User: The target is a phosphopantetheine-binding protein from Cyanophyceae: MSDTNQAKLFEILATVAETDVGKVSSEIDLTALGLSSIDVTEVMFEIEEEFLVEFPDQEDITKRFDGLKTVNDLLTIVNTLIAEKEGG

The starting nanobody, numbered sequentially along its chain, is: EVQLVESGGGLVQAGESLRLSCAASGSVSDIKFAGWYRQPPGKQREGVAAILYHDSTFYAESVKGRFAISKANAKNTVYLQMNSLRPEDTAVYYCKVITSSGSYWGQGTQVTVSS

In silico complex, binder last:
Amino acid sequence: MSDTNQAKLFEILATVAETDVGKVSSEIDLTALGLSSIDVTEVMFEIEEEFLVEFPDQEDITKRFDGLKTVNDLLTIVNTLIAEKEGG
Amino acid sequence: EVQLVESGGGLVQAGESLRLSCAASGSVSDIKFAGWYRQPPGKQREGVAAILYHDSTFYAESVKGRFAISKANAKNTVYLQMNSLRPEDTAVYYCKVITSSGSYWGQGTQVTVSS
């Protein structure tokens, strides 16, 4: 389950960053993929559509998740939101 | 189906302003995401500004404080107010809109800023 979700997330990131999915790893900063704040906003929207979840406001992200800097930060948030949707 | 019509581009002098419009027509319900993107000559397309369904706005650092994105939901139109234009703002500007029926791109409008 999580491997499939990670693969979908990596494809969204690669598509918006216009790069090869093989350059995406959990440790890398979103800015190192060339993703500006506009690009990250588009990634978040695409994630909401793919997984049928809703991101909290940016202030709540900082409060709940220690911010959003790396691909792993994003993956952690997404997995949490999916788990909450599924009854968690 | 949704069609996007961009307008407001043109040739201006550095320091002047332009307002771009992106009117969505056809089977438009609600605009969930709208963004303005630009492709400078010989470069890759880059994001400029975005507005979400909650009216939260986001800007590239290079245009922050100079550009303002807005929308008029009743008109299904997205705007980009561009103030204090610089020669490096020269690009084809594209509107992207995402609705419940899909994502759509405009054909682009040329903005040229001379020094």

All structures and binding effects here are computed, not measured.

Does the F58S variant hold on to the target more tightly?

Reply: Seemingly not; its predicted grip stays similar. F58, in the binder's CDR2, rests against target T41. Serine keeps that contact and adds a hydrogen bond to it, which may offset losing the ring. Elsewhere, binder R45 gains a salt bridge with target E18. The starting design remains the incumbent, the best so far.

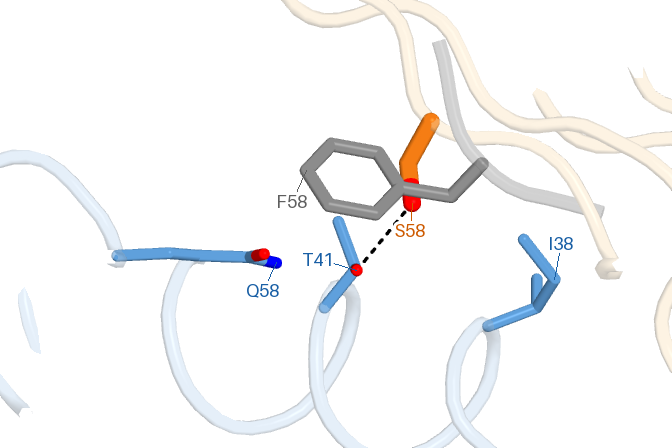
F58S beside target I38, T41 and Q58, with the old side chain gray, the new one orange and target residues blue. Dashes in these pictures mark polar contacts in a single prediction; a bond that most other predictions lack is treated as absent in the text.

User: Can you tell me whether F58Q improves or worsens binding?

Reply: Neither; it looks neutral in the prediction. Glutamine only grazes target S37, I38 and T41, while binder R45 pairs with target E18 and binder K96 settles against target E42. The ring seems dispensable in this design, but the incumbent stays.

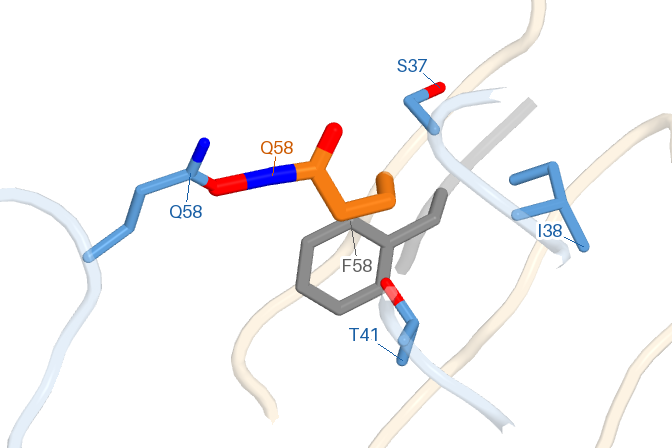
F58Q with target S37, I38, T41 and Q58.

User: Does K32L reduce the binder's affinity?

Reply: No, predicted affinity increases. Both lysine and leucine at this CDR1 position lie against target F45, but leucine offers the ring a compact, uncharged surface, probably a better match. Binder L52 now reaches F45 as well. K32L is carried forward.

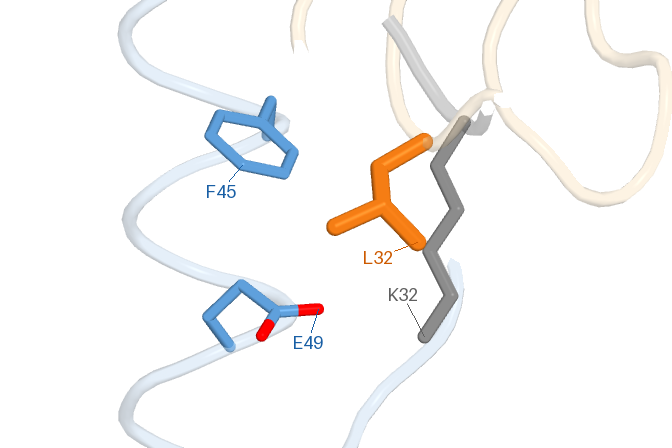
K32L with target F45 and E49.

User: Would the H54D variant outcompete the incumbent?

Reply: No, it is predicted to lose by a wide margin. H54, in the binder's CDR2, hydrogen-bonds to target E48 and lies against both E48 and E54. With aspartate, no reliable bound arrangement emerges, plausibly because its negative charge repels those two glutamates.

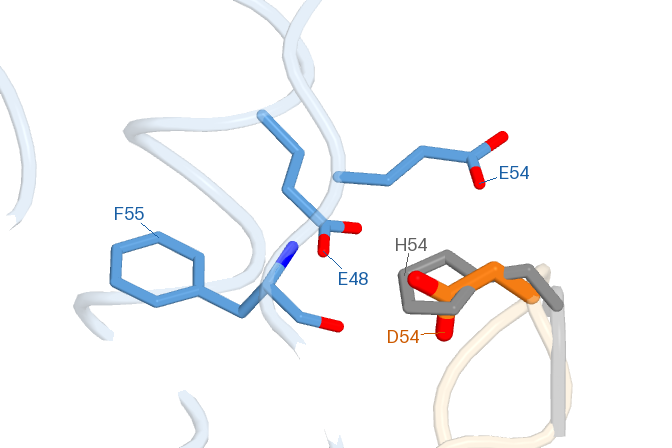
H54D laid onto the earlier design's pose, with target E48, E54 and F55.

User: In which direction does Y53R push binding?

Reply: Sharply upward, by prediction. This CDR2 position trades a hydrogen bond to target E54 for a salt bridge with target E49, and a positive charge likely suits so acidic a surface. The neighbours adjust too: binder H54 leaves target E48 and hydrogen-bonds to E54, binder L52 meets target M44, and binder S56 meets target P56. Y53R joins K32L in the incumbent.

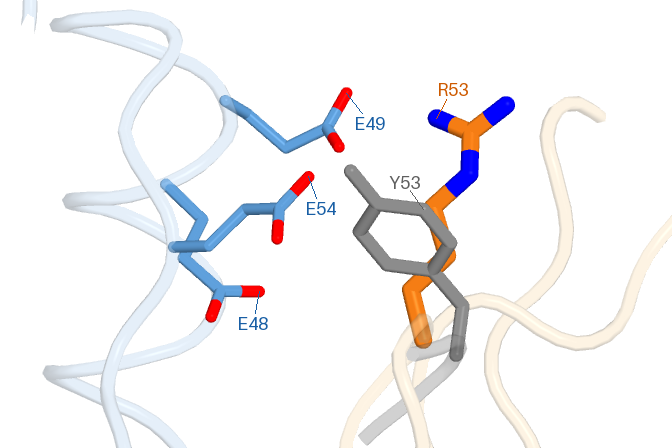
Y53R with target E48, E49 and E54.

User: Is the F58Y variant a stronger binder than the incumbent?

Reply: No, it is modelled as equivalent. Binder F58 now sits in a broad patch formed by target T41, M44, D57, Q58 and I61. Tyrosine keeps all those contacts, which probably explains the tie. Its extra hydrogen bond to the backbone of target P56 brings no clear gain, so phenylalanine stays.

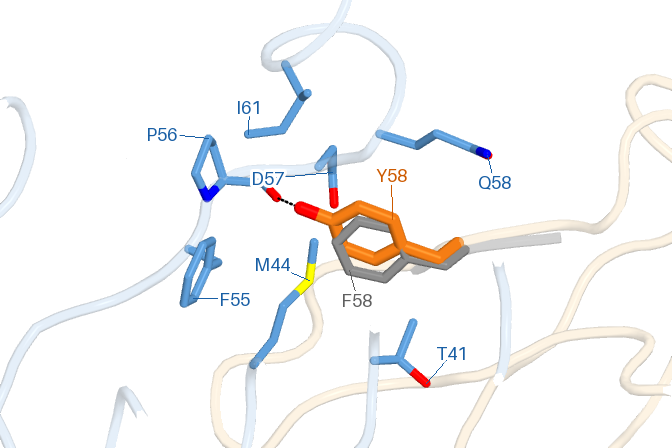
F58Y with target T41, M44, P56, D57, Q58 and I61.

User: Does the F58V variant grip the target more tightly?

Reply: Seemingly not; its predicted grip loosens drastically, and it finds no dependable pose. Valine is probably too short to span the patch from target T41 to I61. Serine and glutamine are tolerated here in the starting design, but there the ring rests only on T41 and has less to lose.

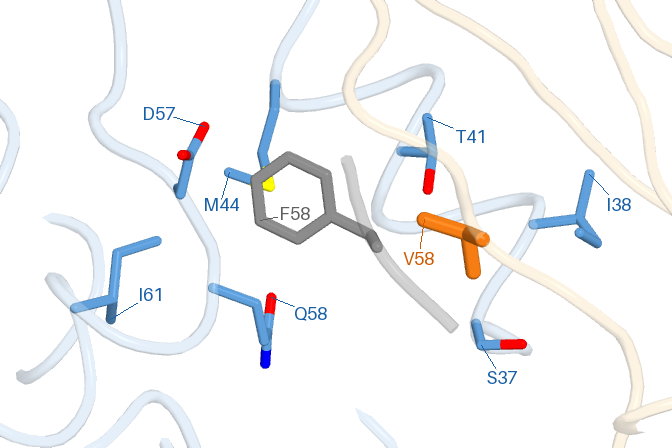
F58V with target T41, M44, D57, Q58 and I61.

User: Does S56I improve or worsen binding?

Reply: It is predicted to worsen it greatly. S56, in the binder's CDR2, hydrogen-bonds to the backbone of target F55 and nestles against P56. Isoleucine has no hydroxyl for that bond and leans on target D57 instead. Binder T57 also loses its backbone hydrogen bond with target Q58, suggesting that the added bulk nudges the two chains apart.

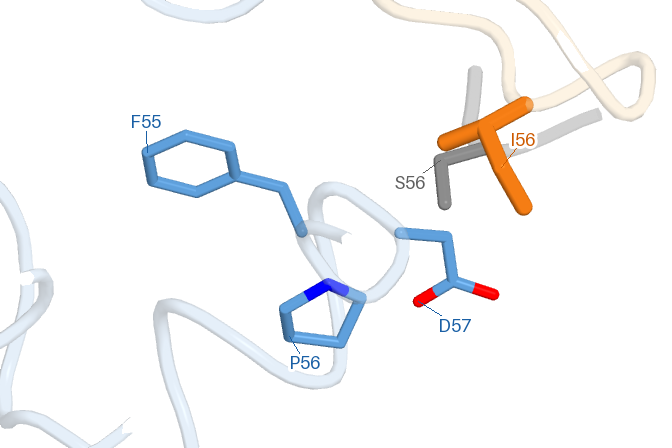
S56I with target F55, P56 and D57.

User: Does L52Y reduce affinity?

Reply: Yes, computed affinity falls steeply. L52, in the binder's CDR2, fits against target M44, F45 and E48. Tyrosine keeps F45 but swaps the other two for T41, while binder A50 loses target T41 and binder H54 loses target E54. New salt bridges, from binder R45 to target E18 and binder R53 to target E48, do not compensate. The ring may be too large for leucine's place.

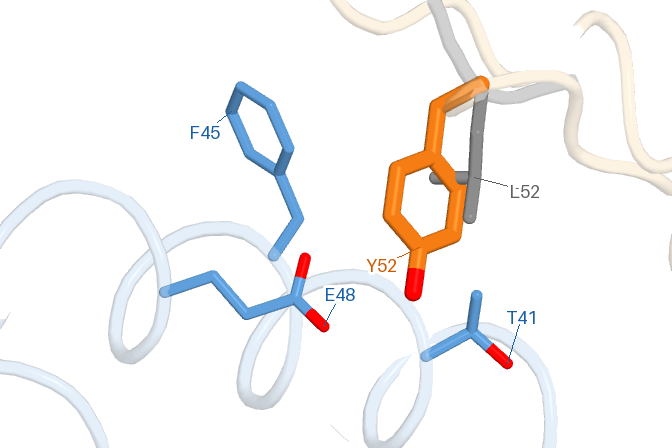
L52Y with the old binder laid onto the new pose, showing target T41, F45 and E48.

User: Would the S56G variant outcompete the incumbent?

Reply: No, it is expected to lose badly. Glycine gives up the hydrogen bond to target F55 and the contact with P56, and merely brushes D57. Binder L52 also slips off target M44. Since removing the side chain hurts as well as enlarging it, the hydroxyl itself probably matters.

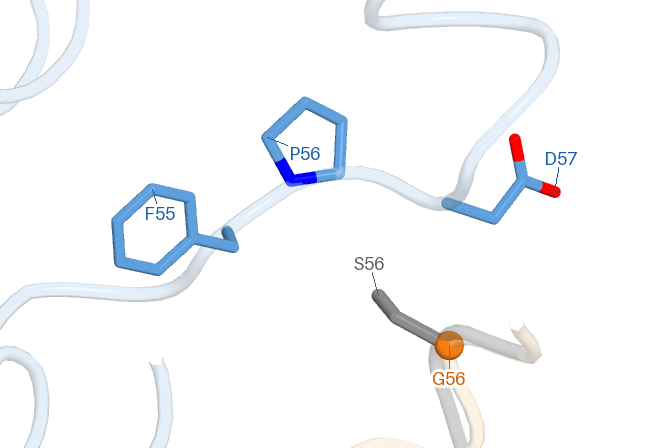
S56G with target F55, P56 and D57.

User: Which way does S56Y push binding?

Reply: Far downward in the prediction, with no trustworthy placement on the target. Tyrosine has a hydroxyl, but carries it at the end of a large ring, presumably too far out to reproduce serine's bond to the backbone of target F55.

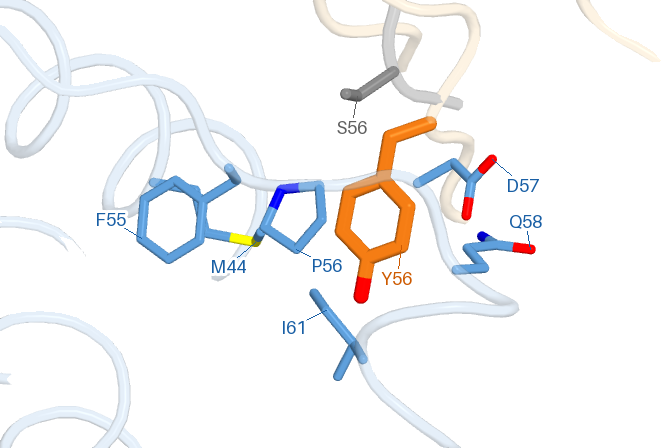
S56Y with target F55, P56, D57 and their neighbours.

User: Is the F33L variant a stronger binder than the incumbent?

Reply: Yes, it is predicted to be stronger. Leucine at this CDR1 position touches the same target residues as phenylalanine: T41, E42 and F45. The contacts therefore don't explain the gain, though a smaller side chain may sit more comfortably against the helix. The incumbent now carries K32L, Y53R and F33L.

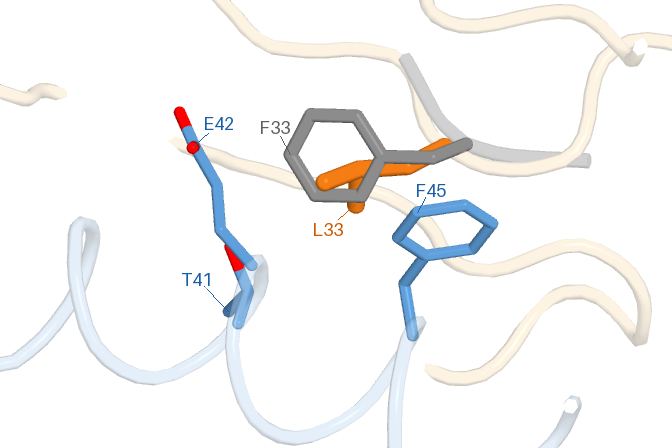
F33L with target T41, E42 and F45.

User: Does the L32I variant hold on more tightly?

Reply: Seemingly not; its modelled grip is much looser. Isoleucine still touches target F45, but binder L33 and L52 both lose that ring, and L52 also loses target M44. Binder H54 picks up target E48 and F55, to no avail. Branching next to the backbone may disturb how the neighbouring leucines gather around F45.

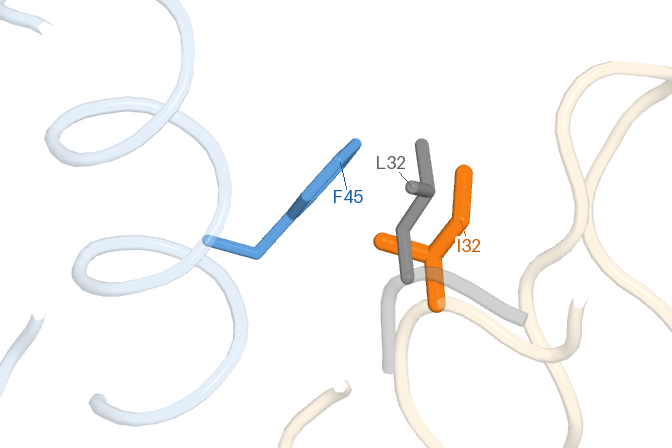
L32I with target F45.

User: Can you tell me whether F58H improves or worsens binding?

Reply: It worsens predicted binding severely, leaving no convincing pose. Histidine is aromatic, but smaller and more polar than phenylalanine or tyrosine. It is probably a poor cover for a patch that includes the nonpolar M44 and I61 of the target.

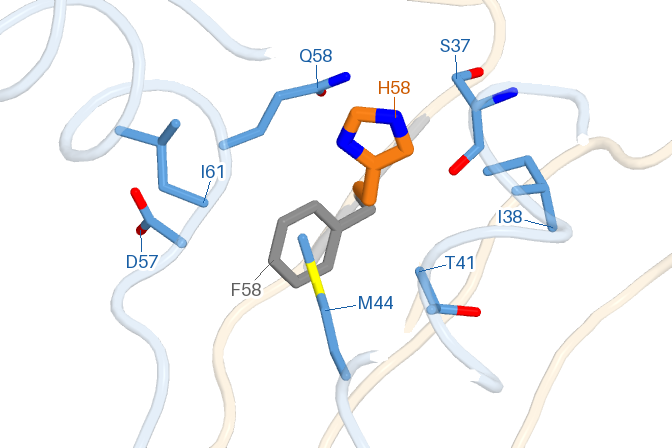
F58H laid onto the earlier design's pose, with target T41, M44, D57, Q58 and I61.

User: With F33L now in place, does F58V reduce affinity?

Reply: Yes, predicted affinity again drops heavily, and the binder has no well-defined position. Binder F58 still covers the same target patch, so valine's short reach remains the likely problem.

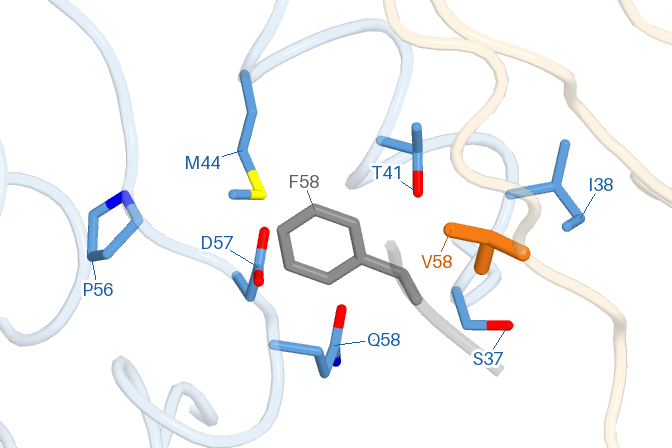
F58V with target T41, M44, P56, D57 and Q58.

User: Would S56G, made on this same background, outcompete the incumbent?

Reply: No, it is predicted to fall far behind. Binder S56 now hydrogen-bonds to the backbones of both target F55 and D57, and lies against P56 and D57. Glycine retains only a faint touch on D57, which supports the idea that serine anchors this loop.

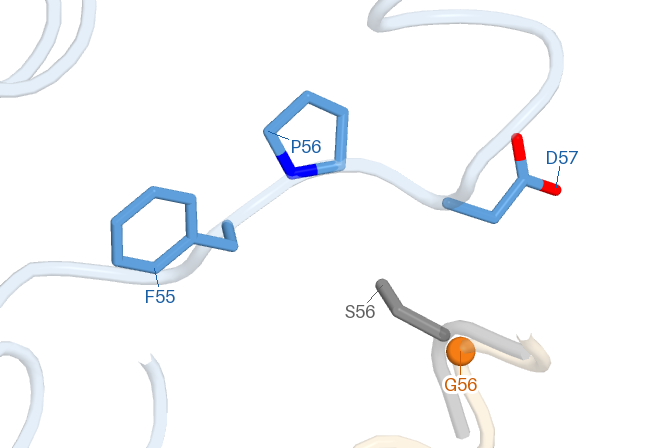
S56G on the F33L background, with target F55, P56 and D57.

User: In which direction does L32V push binding?

Reply: Downward, as computed, though less steeply than isoleucine. Valine stays on target F45, yet binder L33 and L52 again come off it, and L52 leaves target M44. Valine and isoleucine both branch next to the backbone, so their shared losses point to shape mattering as well as greasiness.

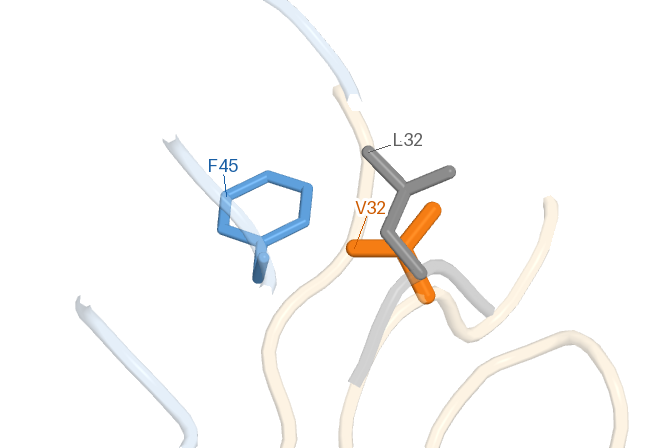
L32V with target F45.

User: Is the L32G variant a stronger binder than the incumbent?

Reply: No, it is predicted to be weaker. Glycine hardly reaches target F45, and binder S56 loses its contact with target P56. The penalty is milder than isoleucine's, suggesting that an ill-fitting side chain can cost more here than a missing one.

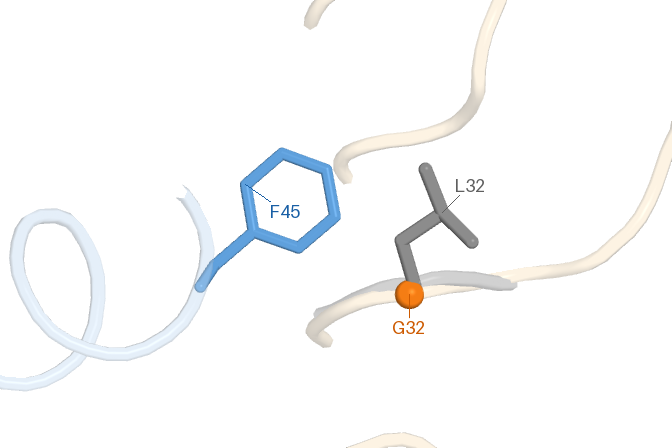
L32G with target F45.

User: Does the T57Y variant hold on to the target more tightly?

Reply: Seemingly not; its predicted grip weakens greatly. This CDR2 residue keeps its backbone-to-backbone hydrogen bond with target Q58, and binder R53 even gains a salt bridge with target E48. The contacts leave the loss unexplained. One possibility is that threonine helps this stretch of the binder keep its shape.

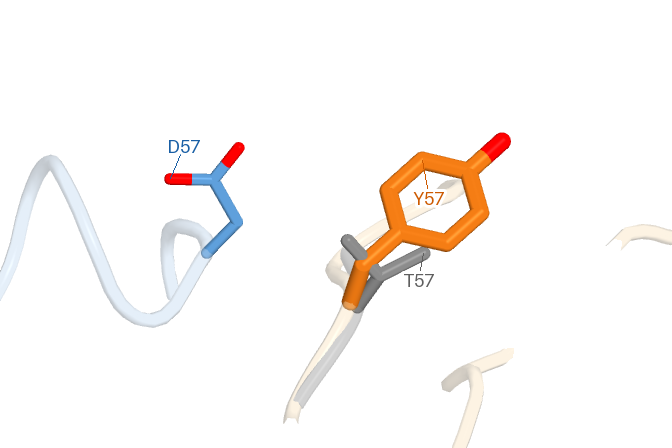
T57Y with target D57.

User: Which design comes out best, and what does this target want from a binder?

Reply: The best carries K32L, F33L and Y53R. It is predicted to bind far better than the start, with a confidently modelled interface. Its sequence is: EVQLVESGGGLVQAGESLRLSCAASGSVSDILLAGWYRQPPGKQREGVAAILRHDSTFYAESVKGRFAISKANAKNTVYLQMNSLRPEDTAVYYCKVITSSGSYWGQGTQVTVSS

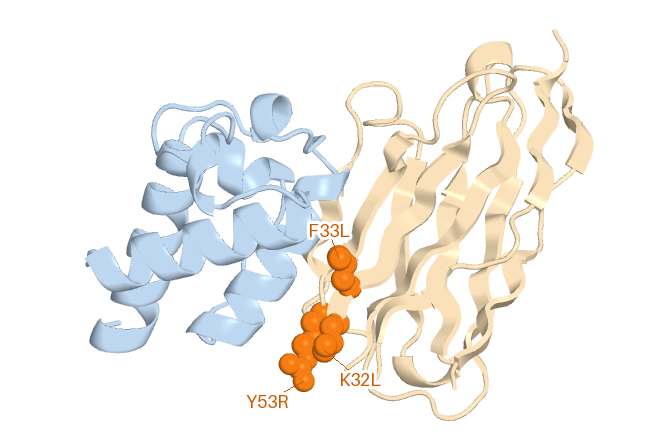
The final complex, with the target pale blue, the binder pale orange and the side chains that differ from the start as orange spheres.

The predictions favor a close-fitting nonpolar cluster around target F45, made of binder L32, L33, L52 and I98. Leucine does best among the residues tried at binder positions 32, 33 and 52. Nearby, binder Y37 and A50 rest on target I38 and T41, and binder K96 forms a salt bridge with target E42, though none of those is varied.

They also favor CDR2 lying closely along the target's loop from E54 to D57 and the helix beginning at Q58. Binder S56 supplies a small hydroxyl for the target's backbone, binder T57 and Y59 hydrogen-bond to target Q58 through their own backbones, and binder position 58 needs phenylalanine or tyrosine once it spans the patch around target M44 and I61.

Beside the target's glutamates, they favor histidine at binder position 54, bonded to target E54, and arginine at 53. That arginine brings the largest gain, but its salt bridge with target E49 is not evident in the final model, so part of its benefit may come from general charge attraction or from repositioning its neighbours.

On the binder, the predictions argue against a negative charge at 54, isoleucine, valine or glycine at 32, tyrosine at 52 or 57, bulk or glycine at 56, and valine or histidine at 58.